The target is an SHSP (small heat shock protein) domain-containing protein from the TACK group of archaea, possibly represented here by just one domain.

Target sequence: MVDQIKLSMDIPGVEKKNLELKVSEKTVIVRASAVIGKRNVHYYRRIDLPVEIDPDSVKARLTAGVLEITARIKPRGFREVTVE

Its site consists mostly of β-strands, which offer hydrophobic side chains and backbone hydrogen-bonding groups, together with nearby loop residues. The binder is an antibody Fv with a heavy chain (HC) and a light chain (LC).

Starting design: VH: EVQLVESGGGLVQPGGSLRLSCAASGFTISEYDIHWVRQAPGKGLEWVARILPQYGYRNYADSVKGRFTISADTSKNTAYLQMNSLRAEDTAVYYCARNDFYNLSGYLDYWGQGTLVTVSS VL: DIQMTQSPSSLSASVGDRVTITCRASQDIYQNLAWYQQKPGKAPKLLIYSGDSLQSGVPSRFSGSGSGTDFTLTISSLQPEDFATYYCQQDIGSPPTFGQGTKVEIK

Backbone model:
């Protein structure tokens, strides 16, 4: 079953309060920050998707410096229409 | 070892057709995004097309839209570029390249050696 | 489309020199920039991804910096095998676009 997509991103040192994730049907934007040692580290990444996703289905989890994102791929529906 | 090997290039007249192949080894193409990038003689790199083979999602540069079709056969671990209505401007070395799309990235980490397409009368 | 402009178009340098190549995007591309090296008759090879991250197997004399619109590739001590053409690429993907290239030649 390939009706879901799973994406990941390594963002070591980032706490959830310093992570912003925005999604649309066609775009994922990650903005995050951390302090590692004495350096300020910024993550600012955008990827335009070749598949359309359902933004309301998106779930995200940050574990051990890895951001994991799952989303359902938007169904490509045809509706049969009766001609009168 | 990750490898991509292009084939199918050659000499063709304007208006003709060619099909390029990109055979992958060392990875499963359904787990990646596959791109075609071309380079005209003495010129820079121009993106052509991409496919996400697991879902069949495709995109094309405006310069080739309607004339080129990207596809994949995951059972053969191979991507294809069908090129129709070829023009002199399509003369280039054609590379296939891999992007680890599922790692939220867009850069091309491995490239094939390229195959030359020459469109000339 | 996002235009990528490299500077200079070419340069001559000696082994051991510090070399700097710049890349400017026509709009904010965040950290979505990659650098590639291409030797004559060969395919491009990824050097730097995400603006400043070194690809595995690439010598540490290569480094990248920048974000937003202005990016730099630096070779700290040029080696004979570094004479090549270098390309930047924005990898947001709408569509992906490349700089016109910078040729680094032996002096």
């Amino acid at each position: 079953m390939v009706d879901q997509i799973k994406l990941s991103m390594d963002i070591p040192g980032v706490e959830k309060k310093n992570l912003e994730l925005k999604v649309s049907e066609k775009t994922v934007i990650v903005r995050a920050s951390a302090v590692i040692g004495k350096r300020n580290v910024h993550y600012y990444r955008r990827i335009d998707l070749p598949v359309e996703i359902d933004p309301d289905s998106v779930k995200a989890r940050l574990t051990a410096g890895v951001l994991e994102i799952t989303a359902r791929i938007k169904p490509r529906g045809f509706r049969e229409v009766t001609v009168e | 070892e990750v490898q991509l090997v292009e084939s199918g290039g050659g000499l063709v007249q304007p208006g003709g057709s060619l099909r390029l192949s990109c055979a992958a080894s060392g990875f499963t193409i359904s787990e990646y995004d596959i791109h075609w990038v071309r380079q005209a003689p003495g010129k820079g790199l121009e993106w052509v097309a991409r496919i996400l083979p697991q879902y069949g999602y495709r995109n094309y540069a405006d310069s080739v839209k309607g004339r080129f079709t990207i596809s994949a056969d995951t059972s053969k671990n191979t991507a294809y570029l069908q090129m129709n209505s070829l023009r002199a401007e399509d003369t280039a070395v054609y590379y296939c390249a891999r992007n680890d799309f599922y790692n939220l990235s867009g850069y091309l980490d491995y490239w094939g050696q390229g195959t030359l397409v020459t469109v000339s009368s | 489309d996002i235009q990528m402009t490299q500077s200079p178009s070419s340069l001559s340098a000696s082994v051991g020199d510090r070399v700097t190549i710049t890349c400017r995007a026509s709009q904010d591309i965040y950290q979505n920039l990659a650098w590639y090296q291409q030797k004559p008759g060969k395919a491009p090879k990824l050097l730097i991804y995400s603006g400043d991250s070194l690809q595995s197997g690439v010598p540490s004399r290569f480094s990248g910096s920048g974000s937003g619109t202005d990016f730099t590739l630096t070779i700290s001590s040029l080696q004979p095998e570094d004479f090549a053409t270098y390309y930047c690429q924005q990898d947001i993907g709408s569509p992906p676009t490349f700089g016109q290239g910078t040729k680094v030649e032996i002096k």

Numbering is sequential along each chain, and residues without an HC or LC label belong to the target. Initially, CDR-H3 lies against the I5–M9 strand and I47, CDR-H2 reaches the loop around P50, and CDR-L1 follows the H42–R46 strand. All structures and effects on binding are computed, and none has been tested experimentally. Each trial is made from and compared with the template, the best design so far.

## Trial 1: HC L104H and G106D

HC L104 nestles among L7, M9, V28 and I47, while HC G106 only grazes I47. Changing them to histidine and aspartate is predicted to diminish binding greatly, and the starting design remains the template. No reliable binding mode emerges. Polar groups probably suit this hydrophobic patch poorly, though either mutation could be responsible.

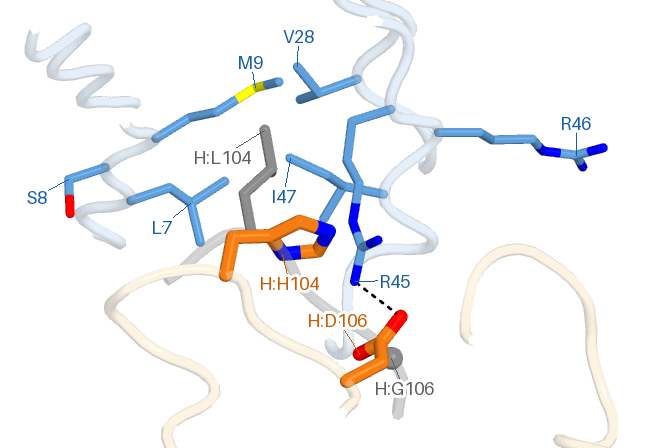
HC L104H and G106D near L7, M9, V28 and I47, with old side chains gray, new ones orange and target residues blue. Here and below, any dashes link polar atoms that lie close in one sampled model; only those that persist from model to model count as bonds in the text.

## Trial 2: HC Y55V and Y102I

HC Y55 contacts V2 and I73 and hydrogen-bonds to the Q4 backbone; HC Y102 rests on I5 and pairs its backbone with that of S8. The double mutant is expected to be a much weaker binder and is discarded. Its placement is uncertain, but the smaller, β-branched side chains may not cover the surfaces that the tyrosines reach.

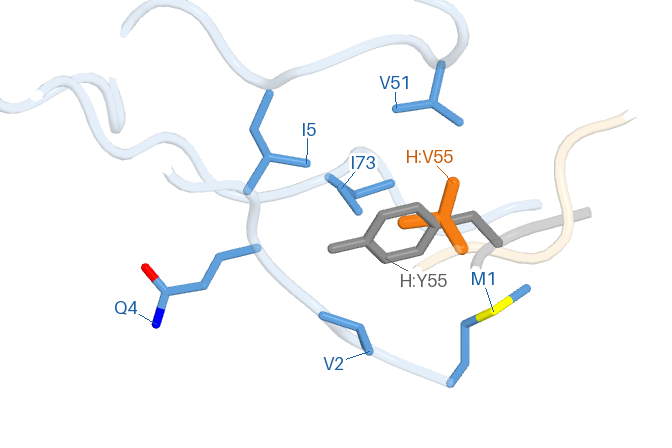
HC Y55V beside V2, Q4 and I73.

## Trial 3: LC Q31F

LC Q31 hydrogen-bonds to the backbone of H42 and Y44. With phenylalanine here, predicted affinity hardly changes, so the template stands. The ring lies against V41 and H42 and the Fv shifts, bringing HC F101 onto I47 but taking HC Y55 off V2 and Q4. New packing plausibly offsets the lost hydrogen bonds.

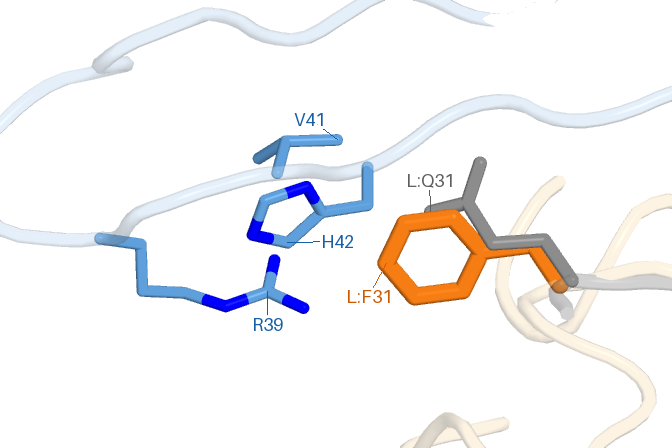
LC Q31F near R39, V41 and H42, with the old binder overlaid on the new pose.

## Trial 4: HC Y55V and F101L

HC Y55, the partner of V2, Q4 and I73, again becomes valine, while leucine replaces HC F101, whose ring contacts I5, L7, L49 and P50. The pair is expected to hurt severely and is dropped. No dependable complex is obtained. Lost aromatic packing is a likely cause, but HC Y55V also appears in trial 2, so the leucine cannot be singled out.

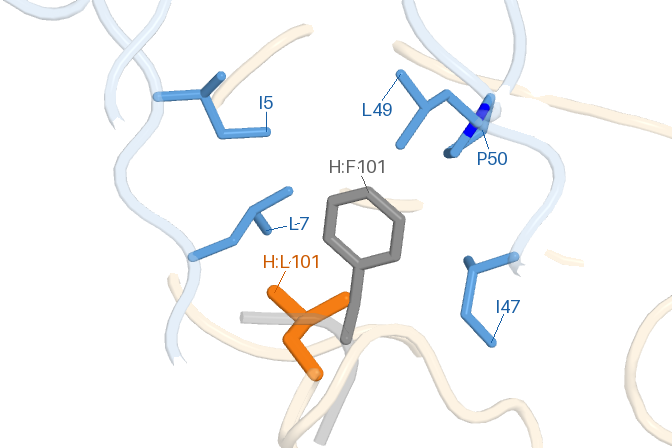
HC F101L among I5, L7, L49 and P50, with the variant overlaid on the earlier pose.

## Trial 5: HC Y57F and L104M

HC Y57 leans on P50 and V51, and HC L104 occupies the patch formed by L7, M9, V28 and I47. Together these mutations are predicted to boost binding, and both enter the template. HC F57 keeps the old contacts and adds I73 and R76, while HC M104 extends its reach to V30. The longer, flexible methionine may fit the patch more closely, although this trial does not separate the two effects.

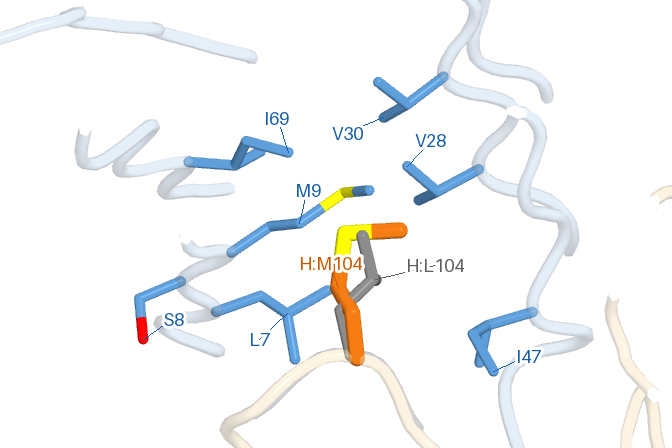
HC L104M among L7, M9, V28, V30 and I47.

## Trial 6: HC Y102N

In this template, HC Y102 engages the target through its backbone hydrogen bond with S8. Asparagine is expected neither to help nor to hurt, and is not adopted. The bond persists, while HC Y55 trades its Q4 backbone partner for K6. The ring therefore seems dispensable in this arrangement.

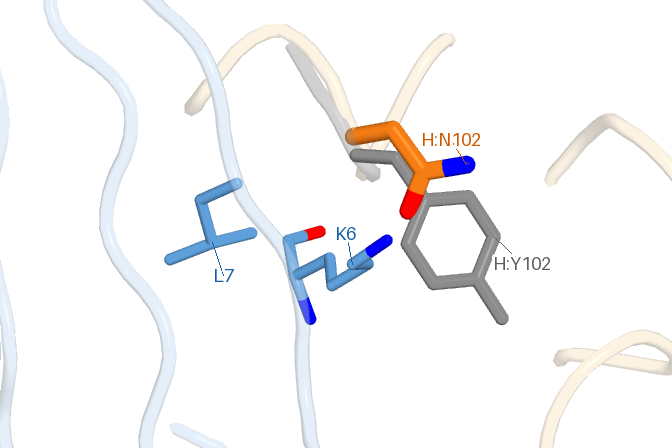
HC Y102N beside K6 and L7.

## Trial 7: HC Y102R

Arginine now replaces the same tyrosine, whose backbone pairs with S8. Predicted affinity decreases, and tyrosine stays. The backbone bond again survives, but HC F57 loses I73 and LC S94 loses a hydrogen bond to D48. The long, charged side chain may unsettle the interface indirectly.

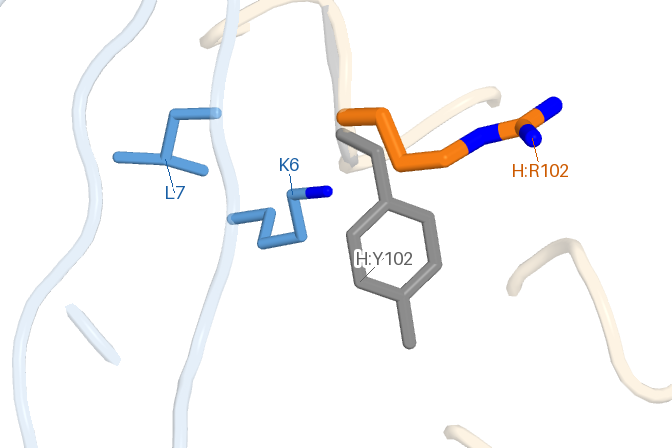
HC Y102R beside K6 and L7.

## Trial 8: HC L52D and LC N32W

HC L52 makes glancing contact with P50, whereas LC N32 lies against R46 and hydrogen-bonds to its backbone. The substitutions are predicted to diminish binding sharply, and neither is kept. The variant cannot be placed reliably. Tryptophan may be too bulky so close to the strand, and aspartate may be unwelcome beside the nonpolar proline.

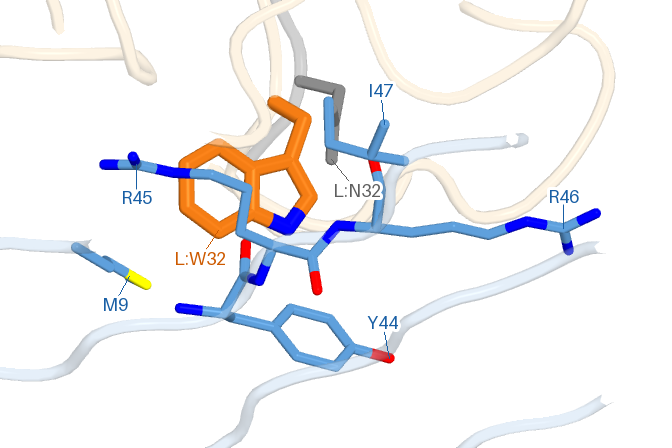
LC N32W near Y44, R45 and R46, with the variant overlaid on the earlier pose.

## Trial 9: HC M104H and LC N32Y

HC M104 contacts L7, M9, V28, V30 and I47, and LC N32 holds the R46 backbone. Predicted affinity decreases steeply with these mutations, leaving the template unchanged. No convincing binding mode is found. Polarity at HC 104, as in trial 1, or bulk at LC 32, as in trial 8, could each be the cause.

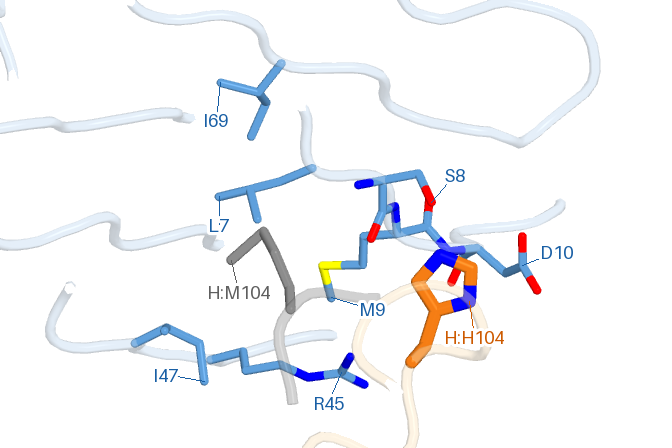
HC M104H near L7, M9 and I47, with the variant overlaid on the earlier pose.

## Trial 10: HC S105T and LC G93S

HC S105 just brushes I47, as LC G93 does D48. Enlarging both is expected to help, and this variant becomes the template. HC T105 only skims R45 and LC S93 has no lasting contact, but the Fv moves. HC Y55 leaves Q4 for P50 and V51, and HC N103 gains a hydrogen bond to S8. The effect is probably indirect, perhaps through loop shape, and cannot be assigned to either mutation alone.

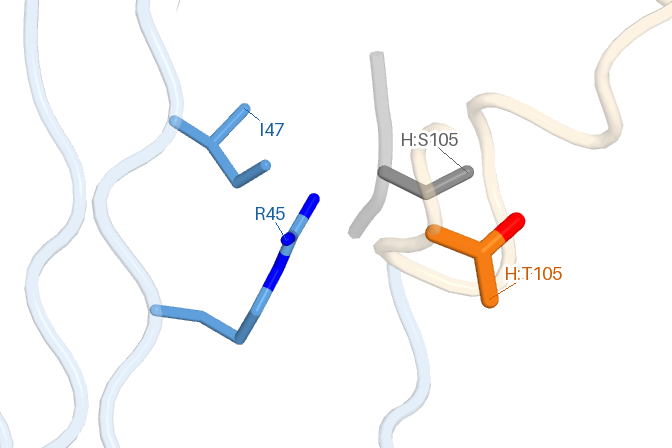
HC S105T beside R45 and I47.

## Trial 11: HC Y102F

HC Y102 now rests on I5 again and still pairs with the S8 backbone; phenylalanine removes only its hydroxyl. The variant is expected to be a far weaker binder and is set aside. Its local contacts remain, although LC Y30 loses a hydrogen bond to R31. The contacts do not explain so large an effect.

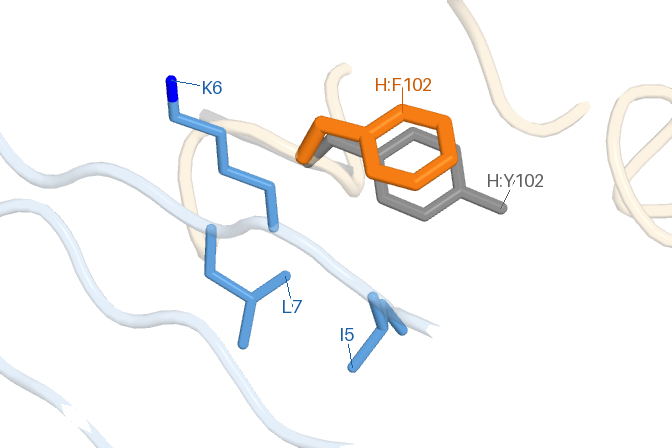
HC Y102F beside I5, K6 and L7.

## Trial 12: LC Q31L

In the shifted complex, LC Q31 only grazes V41, H42 and Y43. Leucine is predicted to boost binding and is carried forward. It settles against Y43, and LC Y30 gains contact with H42. Unlike in trial 3, the glutamine has no hydrogen bonds to the target to surrender, so nonpolar packing probably comes at little cost.

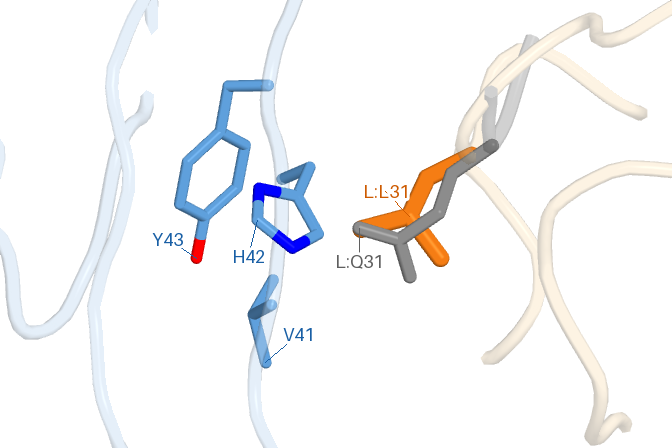
LC Q31L beside V41, H42 and Y43.

## Trial 13: HC N103R

HC N103 hydrogen-bonds to S8. When it becomes arginine, predicted affinity increases, and the mutation joins the template. HC R103 retains a hydrogen bond to S8 and adds a salt bridge with D10. Its length and positive charge apparently let it serve both partners along the strand.

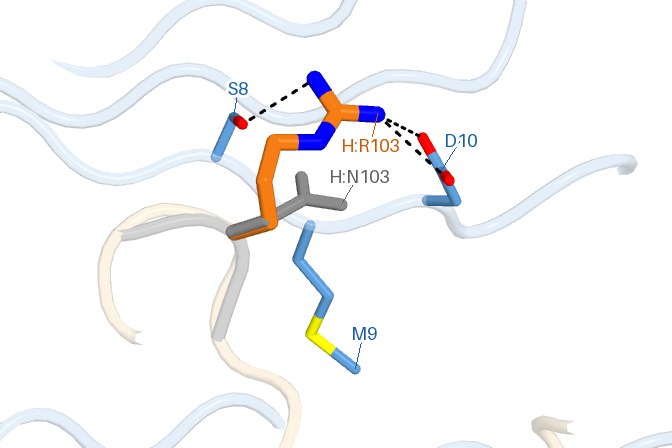
HC N103R beside S8, M9 and D10.

## Trial 14: HC M104P

HC M104 now contacts L7, S8, M9 and I47, and its backbone hydrogen-bonds to R45. Proline is expected to hurt badly, so methionine stays. The modelled complex is poorly defined. Proline's short ring probably cannot fill the patch, and its constrained backbone may distort the loop.

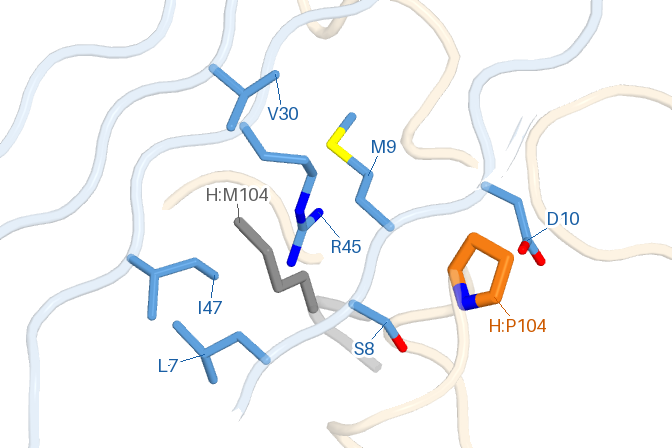
HC M104P near L7, M9, R45 and I47, with the variant overlaid on the earlier pose.

## Trial 15: HC N99S and LC I92V

HC N99 has no persistent target contact, while LC I92 rests on Y44. Shortening both leaves predicted affinity about level, and the template is retained. LC V92 still reaches Y44, suggesting that a smaller branched side chain suffices there.

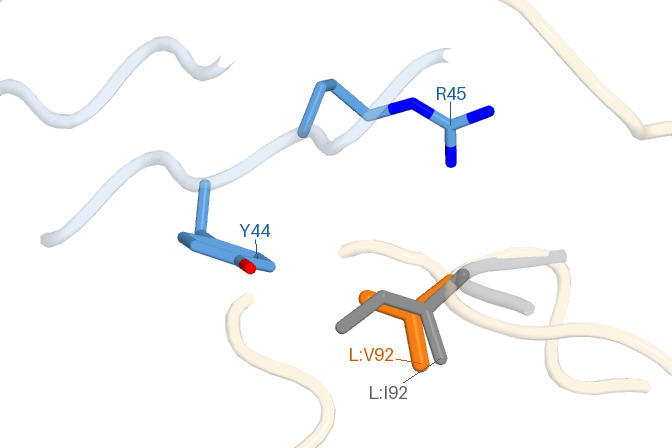
LC I92V beside Y44 and R45.

## Trial 16: HC F57Y

HC F57 lies along D48, L49 and P50. Restoring the original tyrosine is expected to give a comparable binder, and phenylalanine is kept. HC Y57 retains the contact with P50 alone, which appears sufficient. This hints that methionine matters more in trial 5, although the binding mode has since changed.

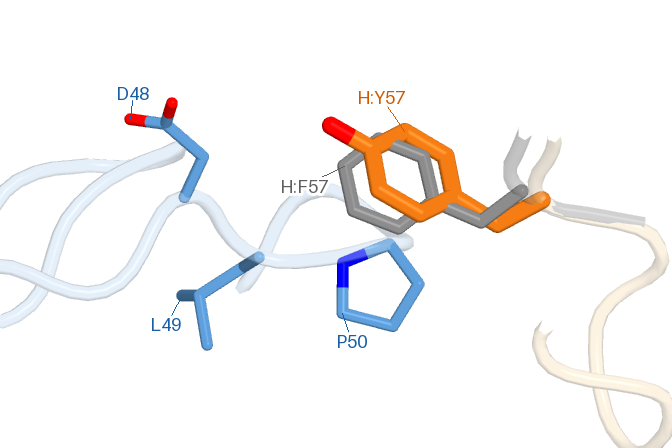
HC F57Y beside D48, L49 and P50.

## What the predictions favor

The best design is that of trial 13, carrying HC Y57F, N103R, L104M and S105T with LC Q31L and G93S. It has a well-defined modelled interface and is expected to be a much stronger binder than the starting design.

Final design: VH: EVQLVESGGGLVQPGGSLRLSCAASGFTISEYDIHWVRQAPGKGLEWVARILPQYGFRNYADSVKGRFTISADTSKNTAYLQMNSLRAEDTAVYYCARNDFYRMTGYLDYWGQGTLVTVSS VL: DIQMTQSPSSLSASVGDRVTITCRASQDIYLNLAWYQQKPGKAPKLLIYSGDSLQSGVPSRFSGSGSGTDFTLTISSLQPEDFATYYCQQDISSPPTFGQGTKVEIK

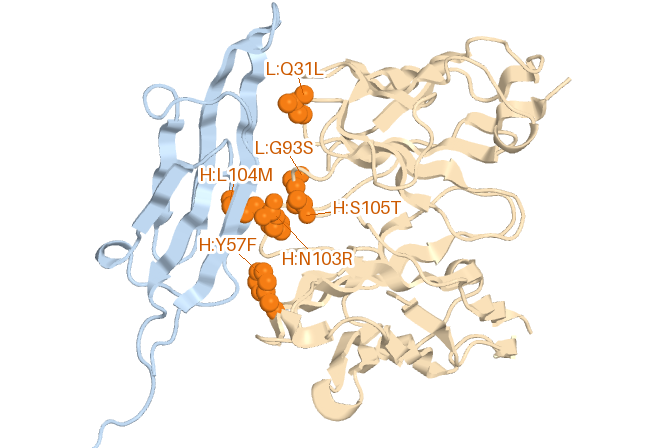
The final complex, with the target pale blue, the binder pale orange and side chains that differ from the start as orange spheres.

The predictions favor a CDR-H3 that combines hydrophobic packing with polar contacts along the strand. HC 104 suits a flexible, nonpolar side chain against L7, M9 and I47, and HC 103 an arginine spanning S8 and D10. HC 102 pairs with the S8 backbone, and tyrosine is the safest choice there, although asparagine is tolerated in an earlier template. Aromatic residues at HC 55, 57 and 101 surround P50, with phenylalanine or tyrosine serving at HC 57.

On the light chain, the favored arrangement has leucine at LC 31 against Y43 and isoleucine or valine at LC 92 against Y44. LC Y30 covers H42 and Y44 and hydrogen-bonds to R31, the small, polar LC N32 bonds to the Y44 backbone and to R45, and LC D91 forms a salt bridge with R45. HC T105 and LC S93 are favored as a pair despite little direct contact.

The predictions argue against proline at HC 104 and against arginine or phenylalanine at HC 102. Less certainly, because the evidence comes from paired mutations, they also disfavor histidine at HC 104, aspartate at HC 52 or 106, large rings at LC 32, and smaller aliphatic replacements for the aromatics at HC 55, 101 and 102.